Target, a bacterial plasmid stabilization protein: MTYQLQFTDIALANLKKYPVKDQSLILGKTEQLADQPLQKSNVKRLVDFDVSYRLRAGNYRIFFERDDTLKIIDIIDILPRDRAYQRNR

Starting antibody Fv, with each chain numbered sequentially: VH: EVQLVESGGDLVKPGGSLKLSCAASGFTFSDYDMSWVRQTPDKRLEWVATIFFLGARTYYPDTVKGRFTISRDNAKNTLYLQMSSLKSEDTAMYYCTRDGSNKNTSSYGFGYWGQGTSVTVSS VL: NIMMTQSPSSLAVSAGEKVTMNCKSSQSLFYKFRGKNYLAWYQQKPGQSPKLLIYWASTRESGVPDRFTGSGSGTDFTLTISSVQTEDLAVYYCHQVLQIPNNTFGGGTKLEIK

Backbone model:
């Protein structure tokens, strides 16, 4: 089941700063997630965090929400591994 | 200034094919999702297709799925709609629209519309 | 799919009068992760393409006169024109953009000026 894929302004702004090779990797992973939204590979449910899920993509972490009623994957932020869990809420 | 200019509308017979084009200017085309919306003779508006800003992901309603293909050429700032197996129900004014901003895709609705190109499917 | 119903289908008023038109969705348009109602209003004047007036139910697009006000939430939405001008002769459409695959428009409200 394919979900609607969308990005926040912050996620897109951060994505544009990364090398083009990394942008392609990240976008490919988000597209795979939208096509297989219940996948567990590289996905972790976060507790005590302002975003419910993260998807691993190489040296990056993709933070997202999933709405199974509306069938939406909402990409909230995209951060390098070394900054990923320091994001200010 | 944002401009969207559609072309390629024509009179075609049922079962025929047609390719619409939309020339975009005044914004960074590759940053935006783009859509086609049609207005039927009874003035109803119907979403027809959406293409993701990098071109890999497309969406269609069941009414056109398998018959219409949306595509884009970001180097030419041009959006396309390839229509095949055309039916009388496809008779409409076809508008090119800029779907949500790069900043928050799908949040605005359609902020910019072209003038439209007319498609008539008739025997 | 989310169905959009507009009422009335048409109305006629004199210049300077207040106009209210309604839009109802079959499902809530409130999206909790962004805190917005994903409802837009468009104006289409005779011979022209649609023009975005209101987004997120109540936010005016740049350049839209203050006399246009969007309100409502959830499933019930209203467009109000506080003092109708002759140039406001148009069909007005509501549009849900909560689901982009299958985003849907209302049937329109035609506003005529007596």
């Amino acid at each position: 089941m394919t979900y609607q894929l969308q990005f926040t302004d912050i996620a897109l702004a951060n994505l544009k700063k990364y090398p083009v090779k990394d942008q392609s990797l990240i976008l490919g992973k988000t597209e795979q997630l939208a096509d297989q939204p219940l996948q567990k590979s590289n996905v972790k449910r976060l507790v005590d965090f302002d975003v419910s899920y993260r998807l691993r993509a190489g040296n990056y972490r993709i933070f997202f929400e999933r709405d199974d009623t509306l069938k939406i994957i909402d990409i909230i932020d995209i951060l390098p591994r070394d900054r990923a869990y320091q994001r200010n809420r | 200034e944002v401009q969207l200019v559609e072309s390629g509308g024509d009179l075609v017979k049922p079962g025929g094919s047609l390719k619409l084009s939309c020339a975009a200017s005044g914004f960074t085309f590759s940053d935006y999702d783009m859509s086609w919306v049609r207005q039927t003779p009874d003035k109803r508006l119907e979403w027809v297709a959406t293409i993701f800003f990098l071109g890999a992901r497309t969406y269609y309603p069941d009414t056109v799925k398998g018959r219409f293909t949306i595509s884009r050429d970001n180097a030419k700032n041009t959006l396309y709609l390839q229509m095949s197996s055309l039916k009388s129900e496809d008779t409409a004014m076809y508008y090119c629209t800029r779907d949500g901003s790069n900043k928050n895709t799908s949040s605005y609705g359609f902020g910019y519309w072209g003038q439209g190109t007319s498609v008539t499917v008739s025997s | 799919n989310i169905m959009m119903t507009q009422s009335p289908s048409s109305l006629a008023v004199s210049a300077g009068e207040k106009v209210t038109m309604n839009c109802k969705s079959s499902q809530s348009l409130f999206y909790k992760f962004r805190g917005k109602n994903y409802l837009a209003w468009y104006q289409q004047k005779p011979g022209q393409s649609p023009k975005l007036l209101i987004y997120w139910a109540s936010t005016r697009e740049s350049g839209v006169p203050d006399r246009f006000t969007g309100s409502g939430s959830g499933t019930d939405f209203t467009l109000t024109i506080s003092s109708v001008q002759t140039e406001d002769l148009a069909v007005y459409y509501c549009h849900q953009v909560l689901q982009i695959p299958n985003n849907t428009f209302g049937g329109g409200t035609k506003l005529e000026i007596k």

The target's site centers on a strand, Gln4 to Phe7, followed by Thr8. On one side, the heavy chain meets helices carrying Asp9, Leu12, Lys16, Leu27, Glu31 and Asp35. On the other, the light chain covers Leu70 and the strand residues Glu65, Ile72 and Asp74. All structures and effects here are computed predictions, unconfirmed by experiment.

Round 1 combines heavy-chain Asp33Tyr with light-chain Tyr31Phe and Gln99Leu. Asp33 has no steady contact, Tyr31 lies against target Leu70 and Ile72 and hydrogen-bonds to Asp74, and Gln99 touches Leu70. Predicted binding is much weaker. No reliable pose emerges, leaving the cause unclear.

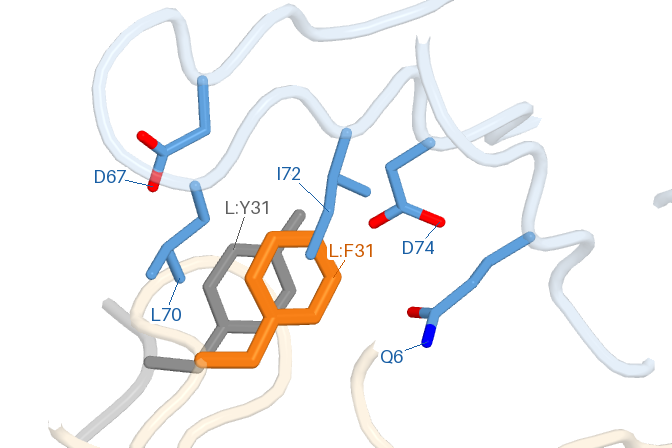
Light-chain Tyr31Phe near Leu70, Ile72 and Asp74, with the old side chain gray, the new orange and target residues blue. These views use one predicted model apiece and draw its polar contacts as dashes; the text counts only contacts that most of the models share.

Round 2 tries heavy-chain Phe53Leu and light-chain Phe33Leu, whose rings rest on target Leu12 and Glu65, respectively. The predicted effect is strongly negative. The complex is too uncertain to read, though leucine may cover these surfaces less well.

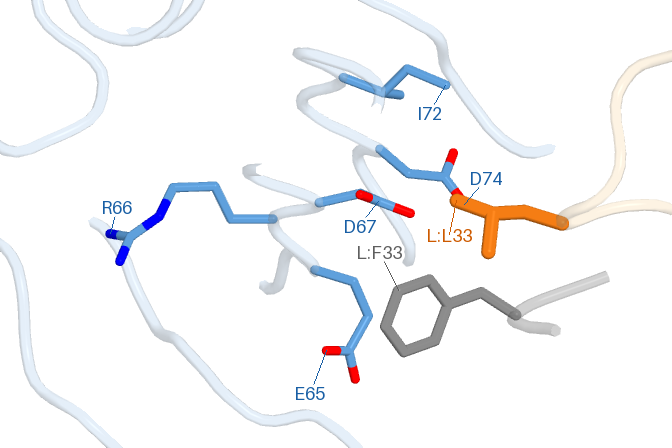
Light-chain Phe33Leu near target Glu65 and Asp67.

Round 3 makes heavy-chain Arg57Asn and Ser106Pro with light-chain Pro101Arg. Arg57 bonds to target Asp35 and the Glu31 backbone, Ser106 grazes Gln4 and Gln6, and Pro101 touches Gln4. This is predicted to weaken binding greatly. There is no dependable pose, but asparagine cannot replace arginine's salt bridge.

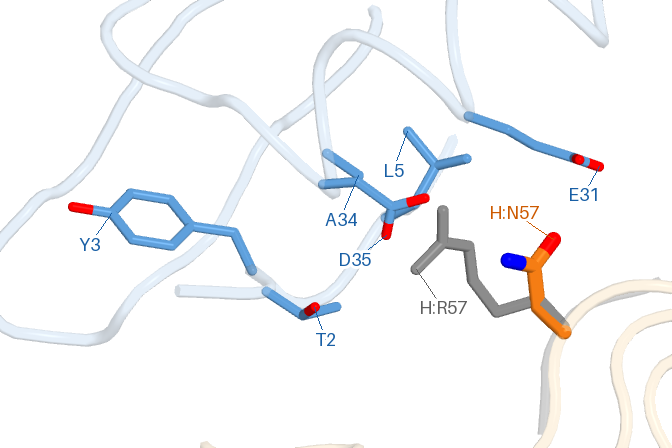
Heavy-chain Arg57Asn near target Glu31 and Asp35, overlaid on the earlier pose.

Round 4 brings heavy-chain Asp99Val, Ser101Ala and Thr105Arg. Only Thr105 has steady contacts, with target Leu12 and the Phe7 backbone. Predicted binding is much stronger, and this becomes the working design. Arg105 keeps Leu12, its backbone and that of heavy-chain Ser106 bond to target Asp9, and heavy-chain Phe53 reaches Leu27. Val99 and Ala101 make no steady contact but may help reshape the loop.

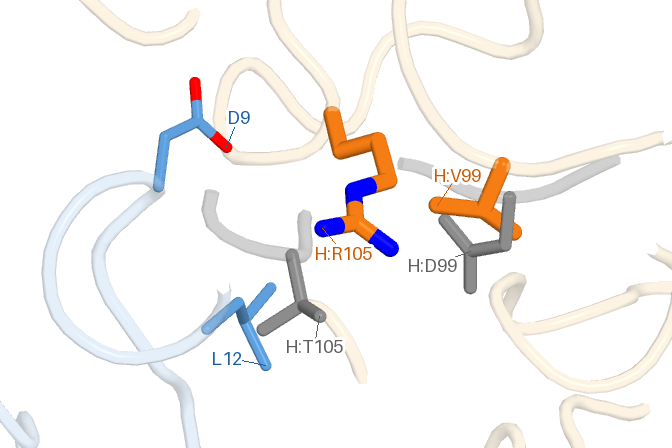
Heavy-chain Thr105Arg and Asp99Val with target Asp9 and Leu12, the old binder overlaid on the new pose.

Round 5 pairs heavy-chain Arg105Thr, at the contact with target Asp9 and Leu12, with light-chain Phe30Leu, which has no steady partner. Predicted binding is far weaker. Thr105 only brushes Phe7 and Asp9, and heavy-chain Ser106 loses Thr8 and its Asp9 backbone bond. Arginine probably helps seat the loop, although the second change could contribute.

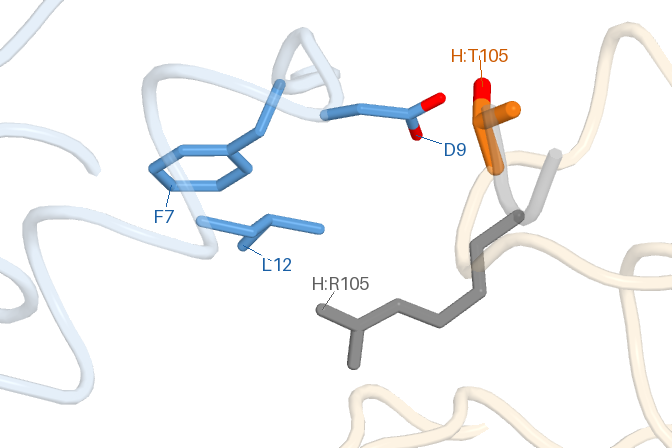
Heavy-chain Arg105Thr near target Phe7, Asp9 and Leu12.

Round 6 tests heavy-chain Leu54Tyr with light-chain Tyr31Gln and Leu98Asp. Leu54 touches target Leu27, Tyr31 spans Leu70, Ile72 and Asp74, and Leu98 contacts Leu70 and Gln4. The predicted effect is sharply negative, with no trustworthy pose. Two polar replacements beside Leu70 plausibly spoil hydrophobic packing.

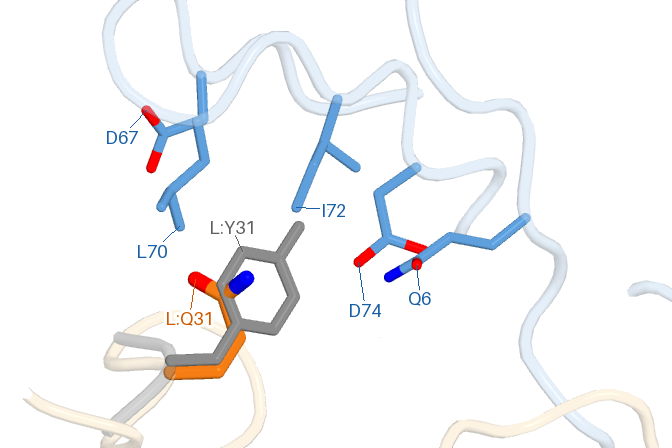
Light-chain Tyr31Gln near target Leu70, Ile72 and Asp74, overlaid on the earlier pose.

Round 7 makes heavy-chain Ser106Gly and light-chain Arg34Gln. Both original residues touch target Thr8; Ser106 also bonds to Asp9, and Arg34 to Asp74 and the Phe7 backbone. The pair is predicted to weaken binding substantially. Gly106 keeps only its backbone bond, and Gln34 trades the Asp74 salt bridge for a hydrogen bond. Lost charge and lost Thr8 packing may both matter.

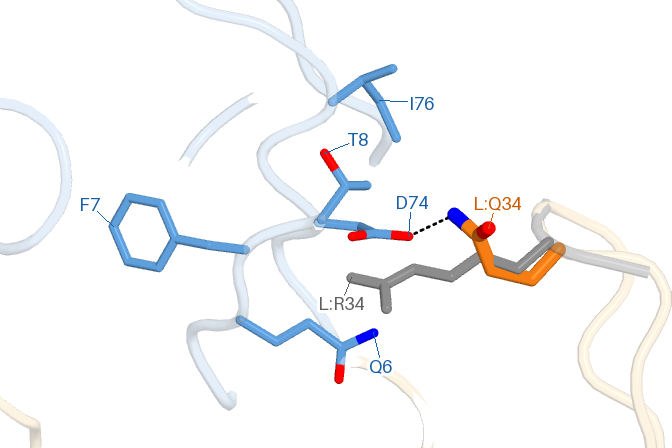
Light-chain Arg34Gln near target Phe7, Thr8 and Asp74.

Round 8 combines heavy-chain Phe53Ile and Tyr108Asn with light-chain Arg34Ser. Phe53 covers target Leu12 and Leu27, Tyr108 contacts Gln6 and the Phe7 backbone, and Arg34 pairs with Asp74. Predicted binding is much weaker. Without a credible pose, the missing Phe53 ring and salt bridge are only suspects.

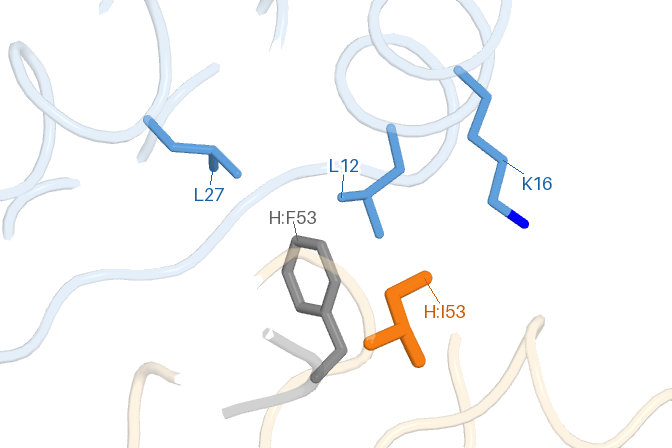
Heavy-chain Phe53Ile near target Leu12, Lys16 and Leu27.

Round 9 tries heavy-chain Tyr59Met and Arg105Tyr. Tyr59 hydrogen-bonds to the target's Leu5 backbone, while Arg105 meets Asp9 and Leu12. The predicted effect is strongly negative. Met59, lacking a hydroxyl, makes no steady contact, and Tyr105 lies on Gln6 instead, suggesting that two anchors are lost.

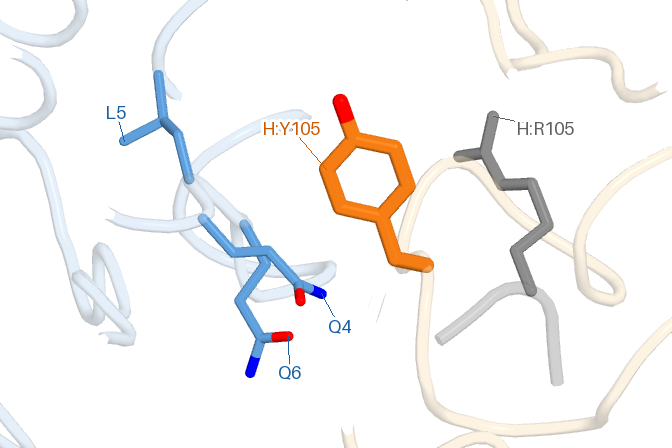
Heavy-chain Arg105Tyr near target Gln6, the old binder overlaid on the new pose.

Round 10 makes heavy-chain Ala56Ile and Tyr59Phe with light-chain Ile100Leu. Ala56 skims target Glu31, Tyr59 bonds to Leu5, and Ile100 packs against Gln4 and bonds to it through its backbone. Predicted binding is far weaker, and the pose is unresolved. Losing the Tyr59 hydroxyl is one possible cause.

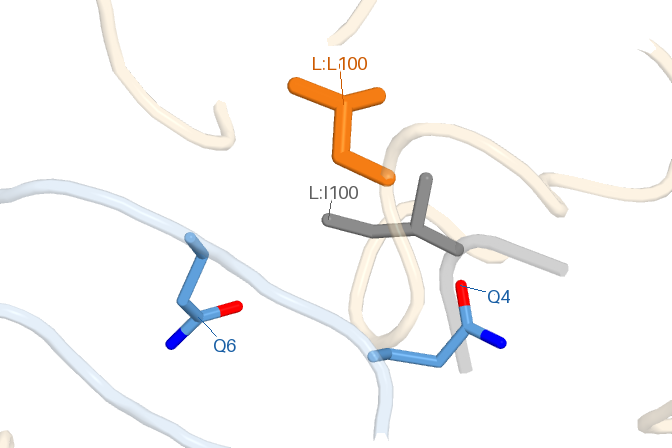
Light-chain Ile100Leu near target Gln4 and Gln6.

Round 11 joins heavy-chain Phe52Leu and Tyr108Asn with light-chain Tyr31Phe. Phe52 touches target Leu5 and Phe7, Tyr108 meets Gln6 and Phe7, and Tyr31 covers Leu70, Ile72 and Asp74. The set is predicted to strengthen binding, and all three carry forward. Leu52 keeps Leu5, Asn108 grazes Gln6, and Phe31 gives up the Asp74 hydrogen bond but adds Asp67. Broader ring packing may help. Two of these changes were in earlier setbacks, so a group's result need not apply to each member.

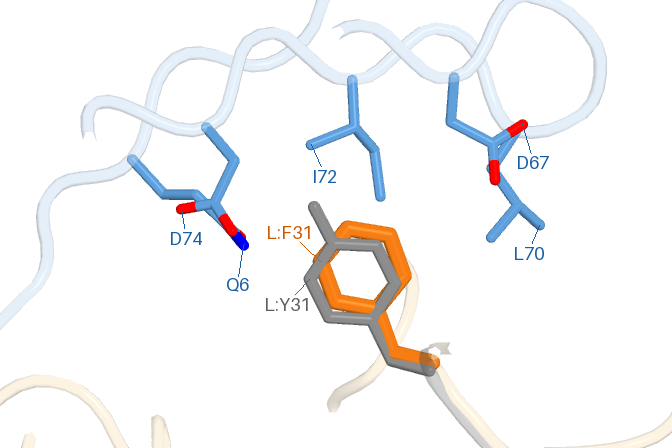
Light-chain Tyr31Phe near target Asp67, Leu70, Ile72 and Asp74.

Round 12 tests light-chain Phe31Arg, on the target patch around Leu70 and Ile72, and Pro101Gln, against Gln4. Predicted binding is much weaker. Arg31 gains an Asp74 salt bridge but abandons the packing, while Gln101 keeps Gln4 and adds a backbone bond. The patch seems to need a ring more than another charge.

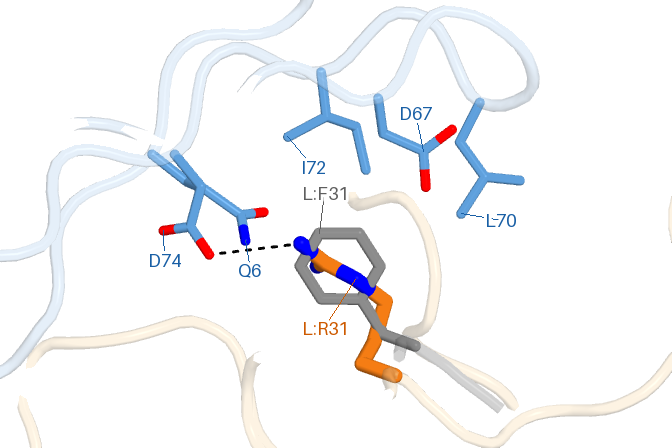
Light-chain Phe31Arg near target Leu70, Ile72 and Asp74.

Round 13 makes heavy-chain Leu54Ala, Tyr59Arg and Ser106Asn. Leu54 touches target Leu27 and Glu31, Tyr59 bonds to Leu5, and Ser106 meets Thr8 and Asp9. The predicted effect is negative. Asn106 keeps both partners, but Ala54 scarcely reaches Leu27 and Arg59 loses the Leu5 bond. Those losses apparently outweigh new contacts, including a salt bridge from heavy-chain Arg105 to Asp9.

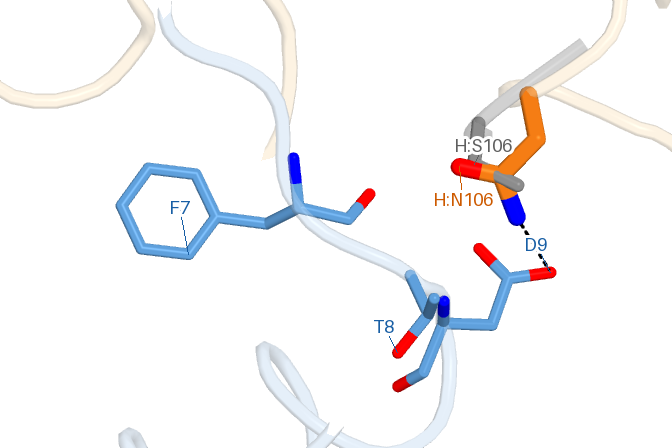
Heavy-chain Ser106Asn near target Thr8 and Asp9.

Round 14 pairs light-chain Gln99Leu and Pro101Asn. Gln99 now just brushes target Gln4 and Leu70, and Pro101 rests on Gln4. Predicted binding is stronger, so both enter the working design. Leu99 settles against Leu70, while Asn101 hardly meets Gln4. The leucine pairing is a plausible reason, though neither change is tested alone.

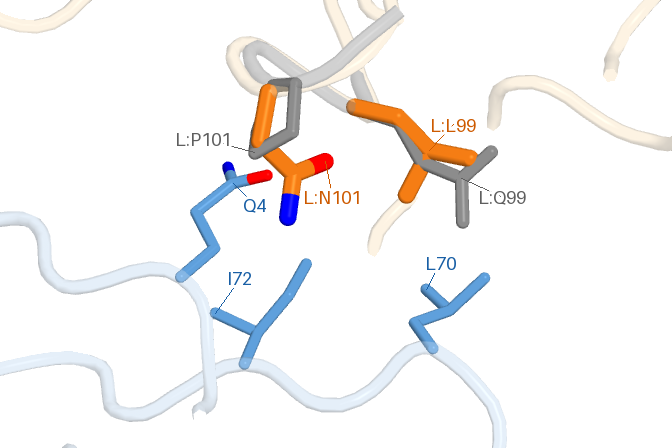
Light-chain Gln99Leu and Pro101Asn near target Gln4 and Leu70.

Round 15 tries heavy-chain Leu52Phe and Leu54Val. Leu52 only grazes target Leu5, and Leu54 contacts Leu27 and Glu31. Predicted binding is essentially unchanged, and the working design stays. Phe52 packs against Leu5, Val54 keeps only Leu27, and heavy-chain Phe53 loses Phe7, so gains and losses may cancel.

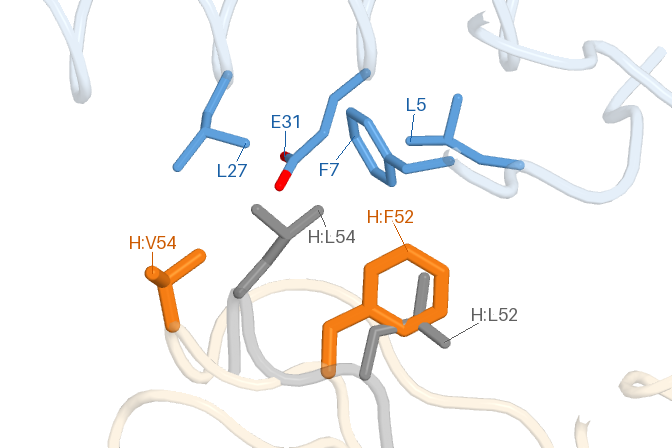
Heavy-chain Leu54Val and Leu52Phe near target Leu5, Leu27 and Glu31.

Round 16 combines heavy-chain Leu52Ile, Leu54Ser and Ser106Phe, at residues meeting target Leu5, Leu27 and Glu31, and Thr8 and Asp9, respectively. This is predicted to weaken binding greatly. Ile52 and Ser54 lose contact. Phe106 spreads over Phe7, Thr8, Asp9 and Leu12, but the backbone bond disappears and heavy-chain Arg105 leaves Leu12, perhaps crowded out.

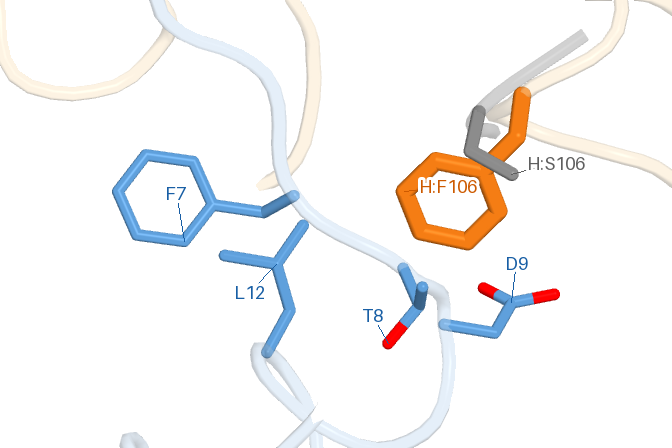
Heavy-chain Ser106Phe near target Phe7, Thr8, Asp9 and Leu12.

Round 17 makes heavy-chain Phe53Val with light-chain Arg34Asp and Leu98Val. Phe53 covers target Phe7, Leu12 and Leu27, Arg34 meets Thr8 and Asp74, and Leu98 contacts Gln4 and Leu70. The predicted effect is strongly negative. The pose shifts, Val53 and Asp34 disengage, and Val98 touches Leu70 and Ile72 but loses its Gln4 bond. Valine is probably too short at 53, and Asp34 likely repels target Asp74.

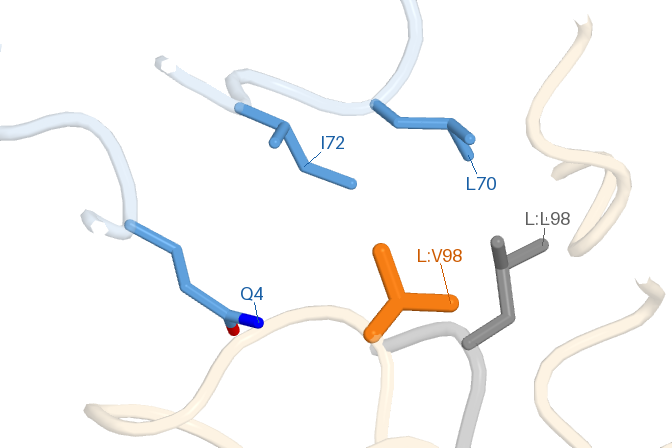
Light-chain Leu98Val near target Gln4, Leu70 and Ile72.

The best design comes from round 14, with a confidently modelled interface and much stronger predicted binding than the start. It carries heavy-chain Phe52Leu, Asp99Val, Ser101Ala, Thr105Arg and Tyr108Asn, plus light-chain Tyr31Phe, Gln99Leu and Pro101Asn.

Its sequence: VH: EVQLVESGGDLVKPGGSLKLSCAASGFTFSDYDMSWVRQTPDKRLEWVATILFLGARTYYPDTVKGRFTISRDNAKNTLYLQMSSLKSEDTAMYYCTRVGANKNRSSNGFGYWGQGTSVTVSS VL: NIMMTQSPSSLAVSAGEKVTMNCKSSQSLFFKFRGKNYLAWYQQKPGQSPKLLIYWASTRESGVPDRFTGSGSGTDFTLTISSVQTEDLAVYYCHQVLLINNNTFGGGTKLEIK

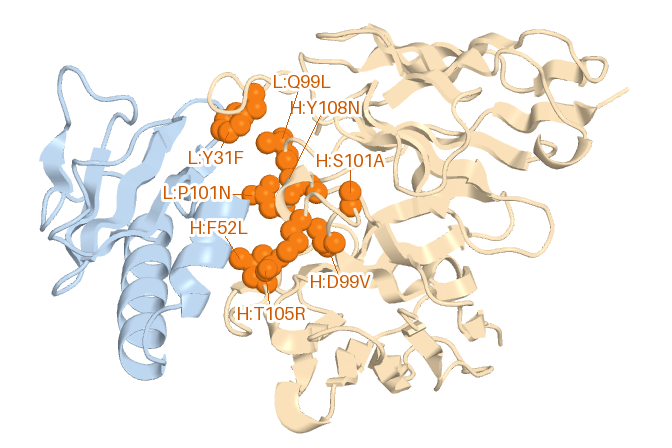
The final complex, target pale blue and binder pale orange, with side chains that differ from the start as orange spheres.

With the caution that every round bundles changes, the predictions favor covering two hydrophobic target patches. Phe7, Leu12 and Leu27 suit an aromatic ring at heavy-chain 53, with leucine or valine at 54. Leu70 and Ile72 suit light-chain Phe31, with leucines at 98 and 99 against Leu70.

Around these patches, the predictions favor heavy-chain Arg105 and a small Ser106 bonding through their backbones to target Asp9, heavy-chain Tyr59 bonding to the Leu5 backbone, and light-chain Leu98 and Ile100 holding Gln4. Salt bridges join light-chain Arg34 to target Asp74, heavy-chain Arg57 to Asp35, and heavy-chain Asp31 to Lys16. The predictions argue against shrinking heavy-chain Phe53, replacing those three arginines, removing the Tyr59 hydroxyl, or swapping hydrophobic packing for polar or charged side chains.